A binder for this site has to cover a small greasy patch that lies among charged and polar groups. The target, a T9SS type A sorting domain-containing protein from Flavobacteriaceae, presents valines, a leucine and a tyrosine on its strands and loops, alongside glutamates and a lysine. The problem is to shield the nonpolar surface from water without leaving those polar groups stranded.

The target sequence is: MKILYLTAFLLVSLWSYGQEKPTAETGPSQEIPNFKLYPNPAYSDVVYITSDYNDTKIITVYDVLGEVVLRDRISTNSLNISRLVPGVYVLQVKERHKSMTRKLVVK

The starting binder, a nanobody, is: QVQLVESGGGSVQAGGSLRLSCAASGSTSNIVAMGWFRQAPGKEREGVAALKVILGIPYYANSVKGRFTVSLDNAKNTVYLQMNSLKPEDTALYYCAAGVEVVKNPLLPKNYSYWGQGTQVTVSA

Structure prediction before any mutation:
């Protein structure tokens, strides 16, 4: 009877101990597939942002200090950058819960 | 979904040098900052050096300026901390961290989402 309880306890412990290999992360990539930003450098008031989704995009542009200097929501592939003075920026794009971050050079 | 593995810690005499490495793996394309932090016993974790990786801008705590250099090898997804002219006050557990949010001050621990386990640095007098 004591041996049976010890055996049952060990089997229960092995079940608990061996059960939880966390499922490997099988979710989709965090990256926006086939992401493109052009032209870069930008010489005019518009840049184009495309992807395999070509869906609504949330755009945030930061200056070299990390200050937000442009926010936009685009349902086309064109971003109006006429408010940006010449300089170097960090452009972040969110689309379908995925994101991409790029250097943007405005000339 | 980012894993960070530090290496290169150890014991050295004051005035010596060490080079820490932090290899990043997993979903690294959204990383916008990588930083080195340290914690001595009984003290708060503090920023040592960091790199805003998109524009390549380094930041240093005042206590390490001129002695420490942060750098990145993009091909290896590895950030380095070159520590020269080490002092006993530099003794701490050094952590690598990675951030996915653009921030103004990359030396603040609260701005980082992913952390390594740390590597011990001990500097004897």
């Amino acid at each position: 009877m004591k041996i049976l309880y010890l055996t049952a306890f060990l089997l229960v412990s092995l079940w608990s101990y061996g059960q939880e290999k966390p499922t490997a992360e099988t979710g989709p990539s965090q990256e926006i597939p086939n992401f493109k930003l052009y032209p870069n450098p930008a010489y005019s008031d518009v840049v184009y942002i495309t992807s395999d989704y070509n869906d609504t995009k949330i755009i945030t542009v930061y200056d070299v200090l990390g200050e937000v200097v442009l926010r936009d929501r685009i349902s086309t592939n064109s971003l109006n950058i006429s408010r940006l003075v010449p300089g170097v920026y960090v452009l972040q794009v969110k689309e379908r819960h995925k994101s991409m971050t790029r250097k943007l050079v405005v000339k | 979904q980012v894993q960070l593995v530090e290496s290169g810690g150890g014991s050295v005499q004051a005035g010596g040098s060490l080079r820490l490495s932090c290899a990043a793996s997993g979903s690294t394309s959204n990383i916008v900052a990588m930083g080195w932090f340290r914690q001595a016993p009984g003290k708060e974790r503090e920023g040592v050096a960091a790199l805003k990786v998109i524009l390549g801008i380094p930041y240093y705590a005042n206590s390490v300026k001129g002695r420490f250099t942060v750098s990145l090898d993009n091909a290896k997804n590895t950030v380095y901390l070159q520590m020269n002219s080490l002092k006993p006050e530099d003794t701490a557990l050094y952590y690598c961290a990675a951030g996915v949010e653009v921030v103004k001050n990359p030396l603040l621990p609260k701005n980082y989402s992913y952390w390594g386990q740390g590597t011990q640095v001990t500097v004897s007098a």

All structures and binding effects described here are predicted by computation, and none is measured. Residues are numbered sequentially along each chain, not by an antibody scheme.

In the starting model, the binder's CDR2 places I54 against target V90, T101 and K103, and L55 against target V64, V88, V90 and K103. From CDR1, S29 hydrogen bonds to target E31 and V32 rests on target T101. From CDR3, V102 meets target Y62 and K104 forms a salt bridge with target E67. Each step below alters the parent, meaning the best design so far, and is judged against it.

The first step, N30H in CDR1, leaves computed binding about where it is. The asparagine only grazes target Q30, S99 and M100, whereas the histidine lies against Q30 and hydrogen bonds to its backbone, and the binder shifts position. A new hydrogen bond need not be a net gain, since both partners give up water to make it. The parent keeps N30.

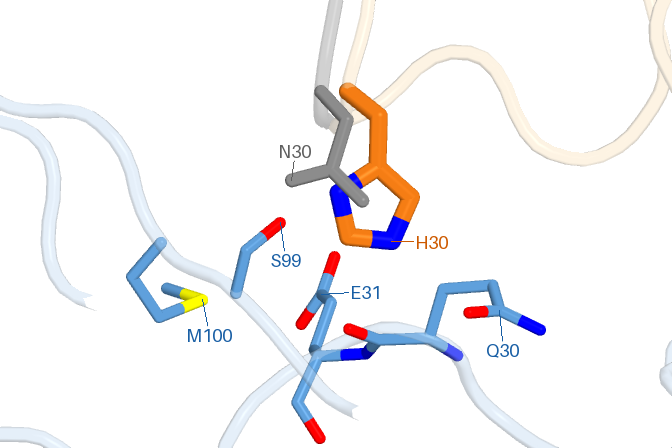
N30H near target Q30, E31, S99 and M100, with the old side chain in gray, the new one in orange and target residues in blue. Here and below, any dashes link polar atoms that lie close in one sampled model; the discussion ignores those that don't recur across predictions.

Y59F, in CDR2, is predicted to be harmless but brings no advantage. The tyrosine just brushes target V64, and the phenylalanine, lacking the hydroxyl, has no lasting contact. The pose moves and binder L55 loses touch with target V88, apparently at little cost. Y59 stays.

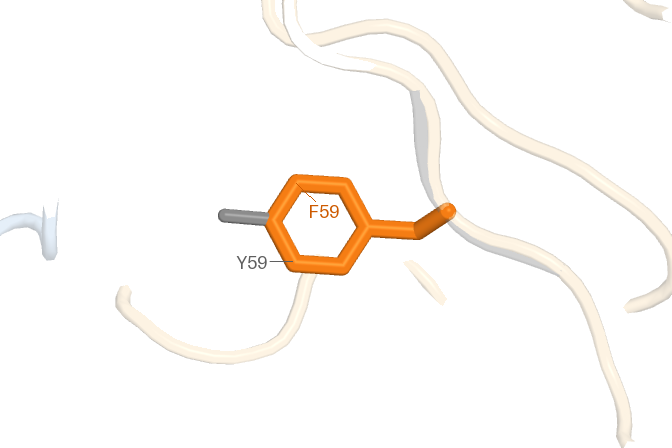
Y59F, with the old binder overlaid on the new pose and no target residue close enough to draw.

With M34L in CDR1, the modelled interaction gets stronger. Neither residue has a steady hold on the target, so contacts do not explain the gain. This position usually points into a nanobody's core, and because the pose shifts, a branched leucine may be seating the loops differently from the flexible methionine. M34L joins the parent.

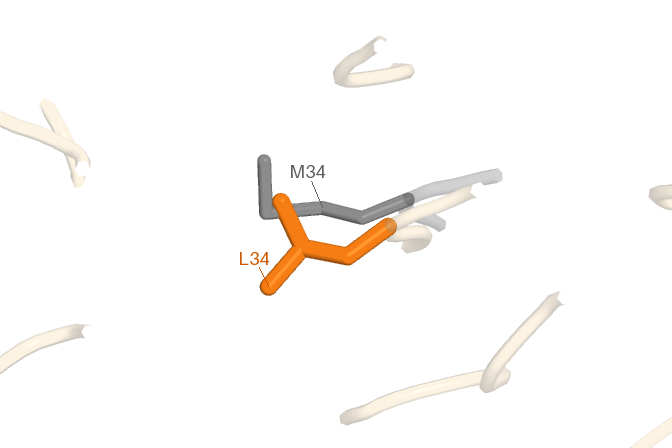
M34L, with no target residue near enough to be shown.

The next step combines I54F, L55P, I57G and Y59L in CDR2, and is strongly disfavored by the calculation. In the parent, I54 and L55 cover the patch around target V90, while I57 and Y59 skim target V64. The variant cannot be placed reliably on the target. A bulky ring, a backbone-restricting proline and a flexible glycine could each disturb this loop, and the blame cannot be divided among the substitutions. None is kept.

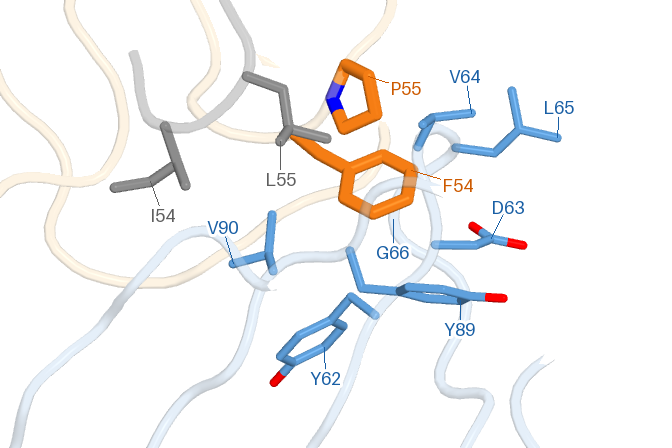
I54F and L55P laid onto the parent's pose, near target residues including Y62, V64, L65 and V90.

T28I in CDR1 comes together with V100L, K104T and S113A in CDR3, and computed binding goes up. Binder positions 28 and 113 make no steady contact before or after, and position 100 stays in faint contact with target Q92. The visible change is at binder position 104, where a lysine paired with target E67 gives way to a threonine lying against target G66 and E67.

Exposed salt bridges often contribute little, because water competes for both charges and a long lysine loses freedom when pinned. That may be why this one can be spared, though no single substitution can take the credit. All four pass into the parent.

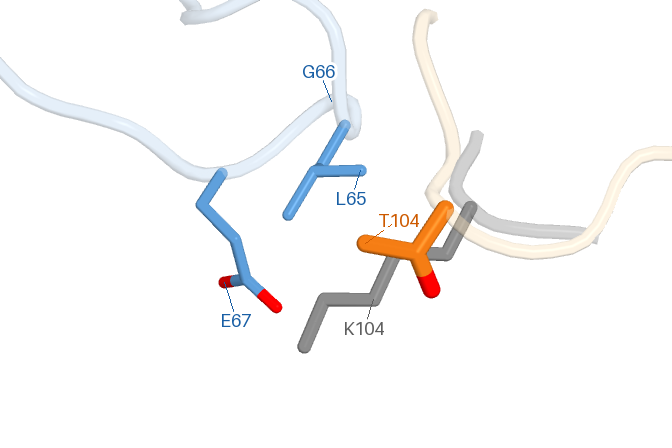
K104T beside target L65, G66 and E67.

Computed binding goes down sharply with I57T in CDR2. In the current parent, I57 sits against target V64, and the smaller, more polar threonine lets that contact go. The pose shifts and binder L55 slips off target V88. That slip also accompanies the harmless Y59F, so the likelier cause is the loss of nonpolar cover at position 57 itself. The parent retains isoleucine.

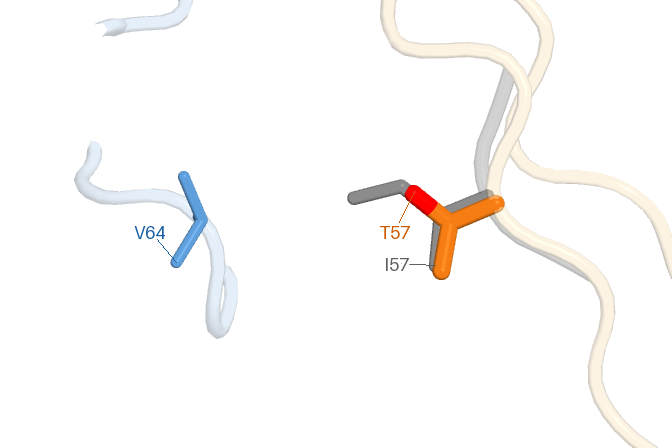
I57T next to target V64.

N30P is predicted to be harmful. By this stage the binder's N30 hydrogen bonds to the backbone of target Q30, while proline makes only a glancing contact with it, in a shifted pose. Proline has no hydrogen bond donor and restricts the CDR1 backbone, and either property could matter. It is not adopted.

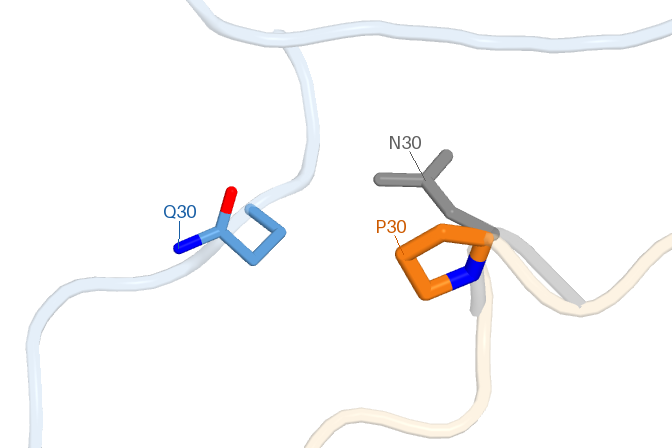
N30P near target Q30, with the old binder overlaid on the new pose.

For V102L in CDR3, the modelled interaction gets much weaker. The binder's valine rests against the aromatic side chain of target Y62, and with leucine no dependable binding arrangement emerges. Leucine is also nonpolar, but it is longer and branches farther from the backbone. The result suggests that this position needs a particular shape as well as hydrophobicity, and V102 remains.

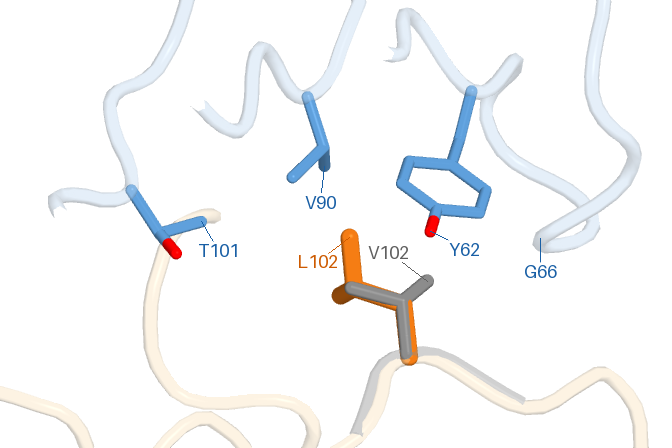
V102L laid onto the parent's pose, with target Y62, G66, V90 and T101.

Taken together, K52L and I54L in CDR2 and V102L and T104I in CDR3 are heavily disfavored by the calculation. In the parent, K52 hydrogen bonds to the backbone of target L65, I54 lies on target V90, T101 and K103, V102 meets target Y62, and T104 touches target G66 and E67. The variant finds no convincing pose and is dropped. Since V102L is very damaging alone, this step says little about its companions.

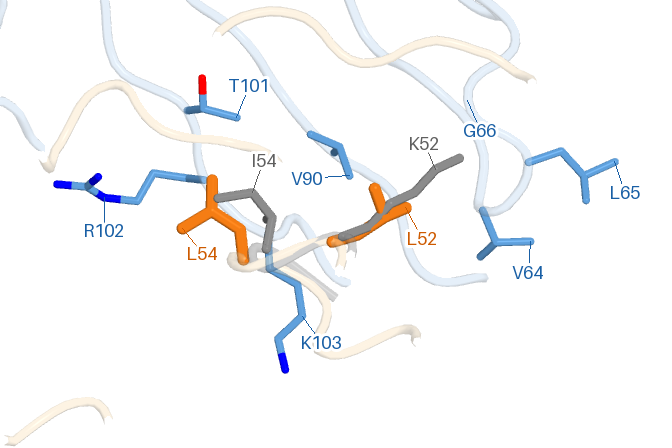
I54L and K52L laid onto the parent's pose, near target residues including V64, L65, V90 and K103.

V102E sends computed binding far down. It puts a carboxylate where the binder's valine meets target Y62, and the model no longer settles on a trustworthy complex. Burying a charge on a nonpolar surface is costly, but uncharged leucine also fares badly here. The explanation common to both is that a longer side chain fits poorly where the compact valine sits. The parent is unchanged.

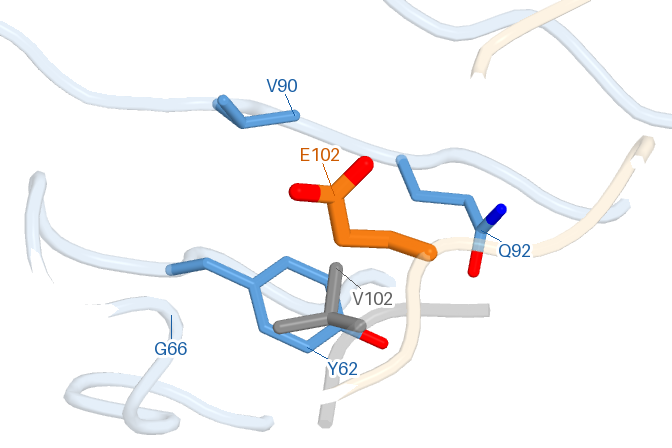
V102E with target Y62, G66, V90 and Q92.

The combination of I54L and L55M in CDR2 with V103L and T104A in CDR3 is predicted to be very harmful. It reshapes both binder residues that lie over target V90, enlarges a valine that lightly touches target L65 and G66, and trims the threonine against target G66 and E67. The resulting pose is too uncertain to read contacts from. Each exchange looks mild, but modest changes of shape may add up across an interface. The set is discarded.

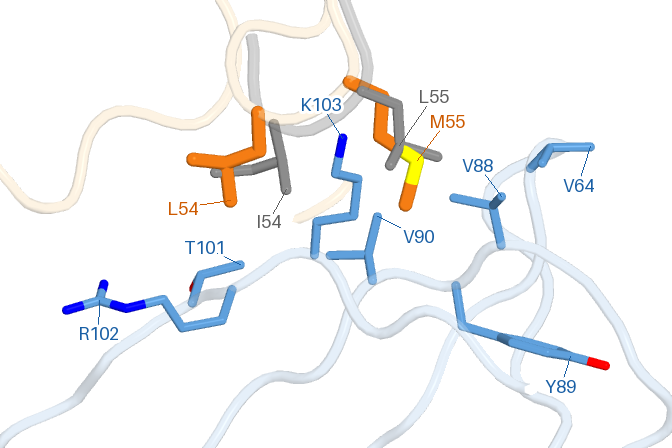
L55M and I54L laid onto the parent's pose, near target residues including V64, V88, V90 and K103.

When S29L, I54L, L55R and V102T are made at once, the modelled interaction gets far weaker. Leucine cannot reproduce the side-chain hydrogen bond from binder S29 to target E31, and arginine brings a positive charge to a position that touches target valines and K103. Threonine keeps valine's shape but offers target Y62 a hydroxyl in place of a methyl. These are plausible liabilities, but with no reliable pose and I54 altered too, none can be singled out. Nothing is carried forward.

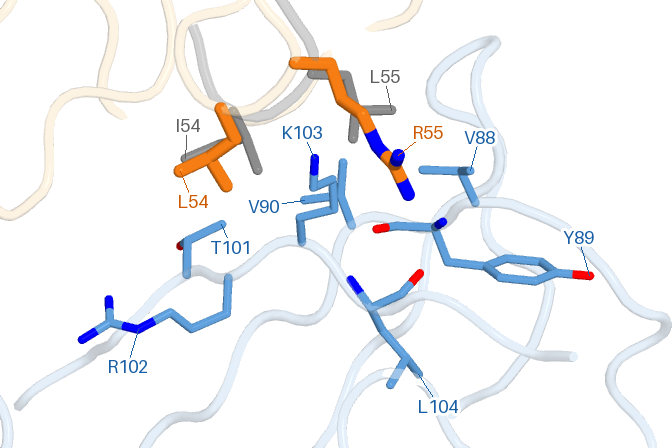
L55R and I54L laid onto the parent's pose, near target residues including V88, V90, T101 and K103.

L55G, made alone, is strongly disfavored by the calculation. The binder's leucine spans target V64, V88, V90 and K103, and without it the binder has no well-defined placement. Glycine removes the whole side chain and loosens the backbone as well. The outcome supports reading L55 as a hydrophobic anchor, and the parent keeps it.

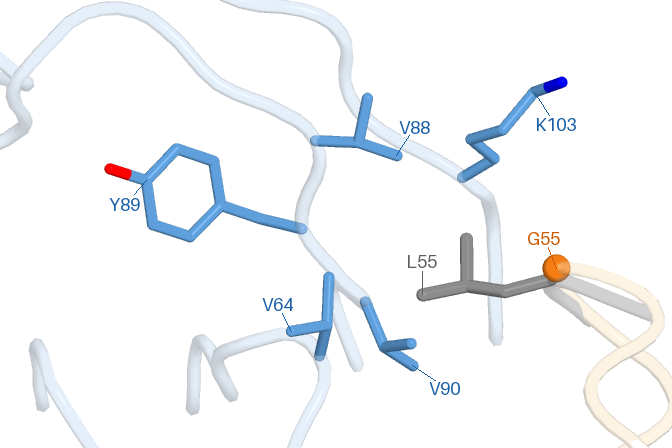
L55G laid onto the parent's pose, with target V64, V88, Y89, V90 and K103.

With V32I in CDR1, computed binding goes down. Both side chains rest on target T101, so the contacts alone do not account for the difference. The pose does move, which suggests that the extra carbon nudges the binder away from a better fit. V32 stays.

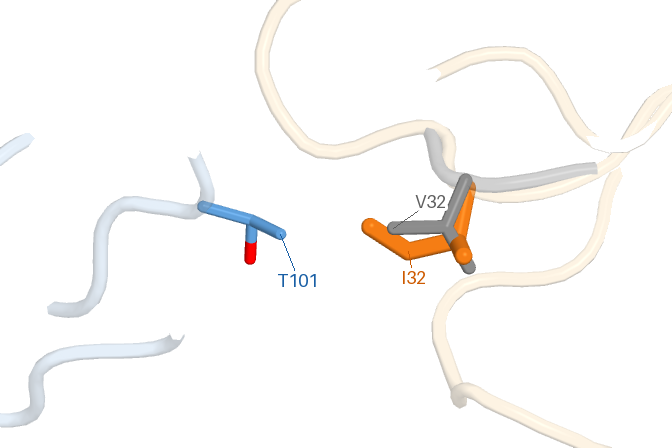
V32I at target T101, with the old binder overlaid on the new pose.

K52H, in CDR2, makes the modelled interaction much weaker. The parent's lysine hydrogen bonds to the backbone of target L65, and the histidine variant cannot be positioned with confidence. Histidine is shorter, stiffer and mostly uncharged, so it may be unable to reach or satisfy the same backbone group. Lysine is retained.

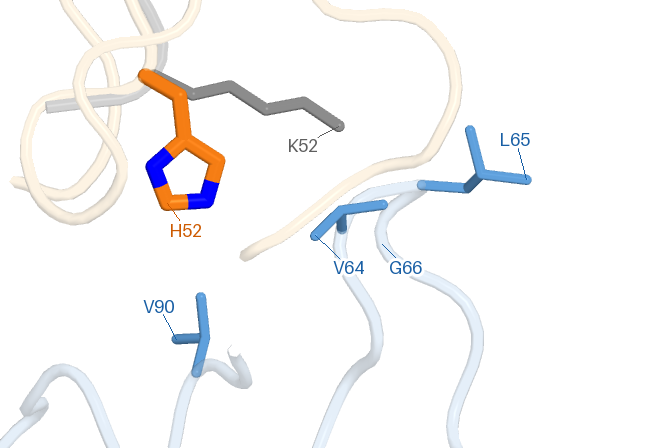
K52H laid onto the parent's pose, with target V64, L65, G66 and V90.

N30Y is disfavored by the calculation. The tyrosine lies against target Q30, but the asparagine's hydrogen bond to that residue's backbone is gone and the pose shifts. Proline also loses this bond, whereas histidine, tolerated in an earlier parent, makes it. A modest side chain capable of bonding to the target backbone therefore seems to suit this position, and N30 is kept.

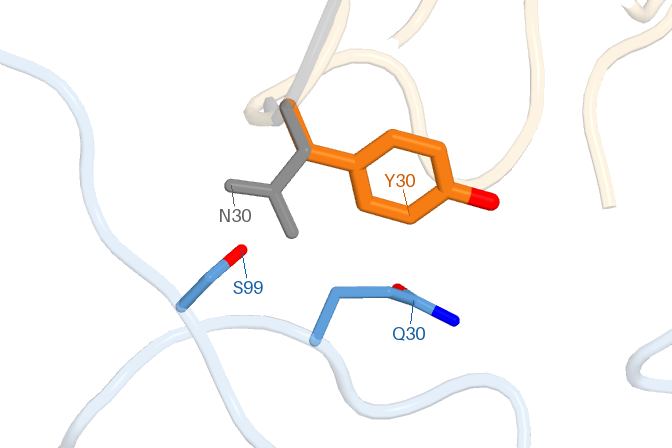
N30Y near target Q30 and S99, with the old binder overlaid on the new pose.

G56D, in CDR2, is predicted to be helpful. Neither glycine nor aspartate makes a steady target contact, although the pose shifts, so the contacts leave the gain unexplained. Aspartate might restrain the loop carrying I54, L55 and I57, or add a distant attraction to target K103, but both ideas are conjecture. This variant becomes the parent.

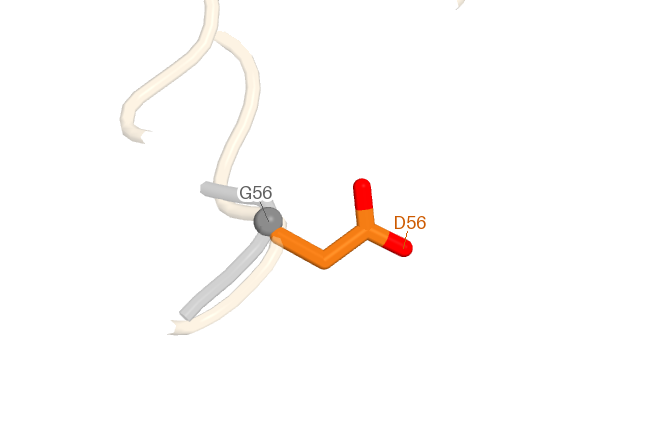
G56D, with no target residue within range of the close-up.

The best design overall carries T28I, M34L, G56D, V100L, K104T and S113A. Its predicted binding is far better than that of the starting nanobody, and its modelled interface is moderately confident. In this model, binder N30 hydrogen bonds to the backbone of target S99 instead of Q30.

Its sequence is: QVQLVESGGGSVQAGGSLRLSCAASGSISNIVALGWFRQAPGKEREGVAALKVILDIPYYANSVKGRFTVSLDNAKNTVYLQMNSLKPEDTALYYCAAGLEVVTNPLLPKNYAYWGQGTQVTVSA

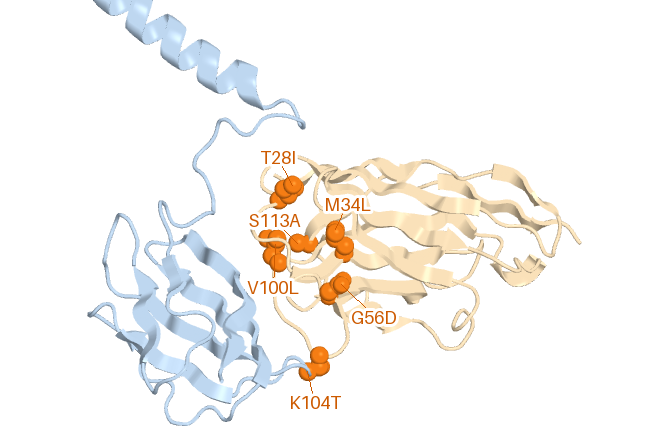
The whole final complex, with the target in pale blue, the binder in pale orange and side chains that differ from the start as orange spheres.

For this target, the predictions favor aliphatic side chains over the patch formed by target V64, V88 and V90 and edged by T101 and K103. Binder I54 and L55 supply that cover, although I54 is never tested alone, and nearby position 57 does better with isoleucine than threonine. Compact valines are preferred at binder position 102, against target Y62, and at position 32, against target T101. Around this core, the models retain a serine at binder position 29 for target E31, a small hydrogen bonding residue at 30, and lysine at 52. Threonine at binder position 104 serves beside target G66 and E67 without a salt bridge.

The calculations argue against lengthening either valine, stripping away the L55 side chain, putting proline or tyrosine at 30 or histidine at 52, and replacing several core contacts at once. They favor keeping the central contacts intact and varying the residues around them, where leucine at binder position 34 and aspartate at 56 improve predicted binding without steadily touching the target.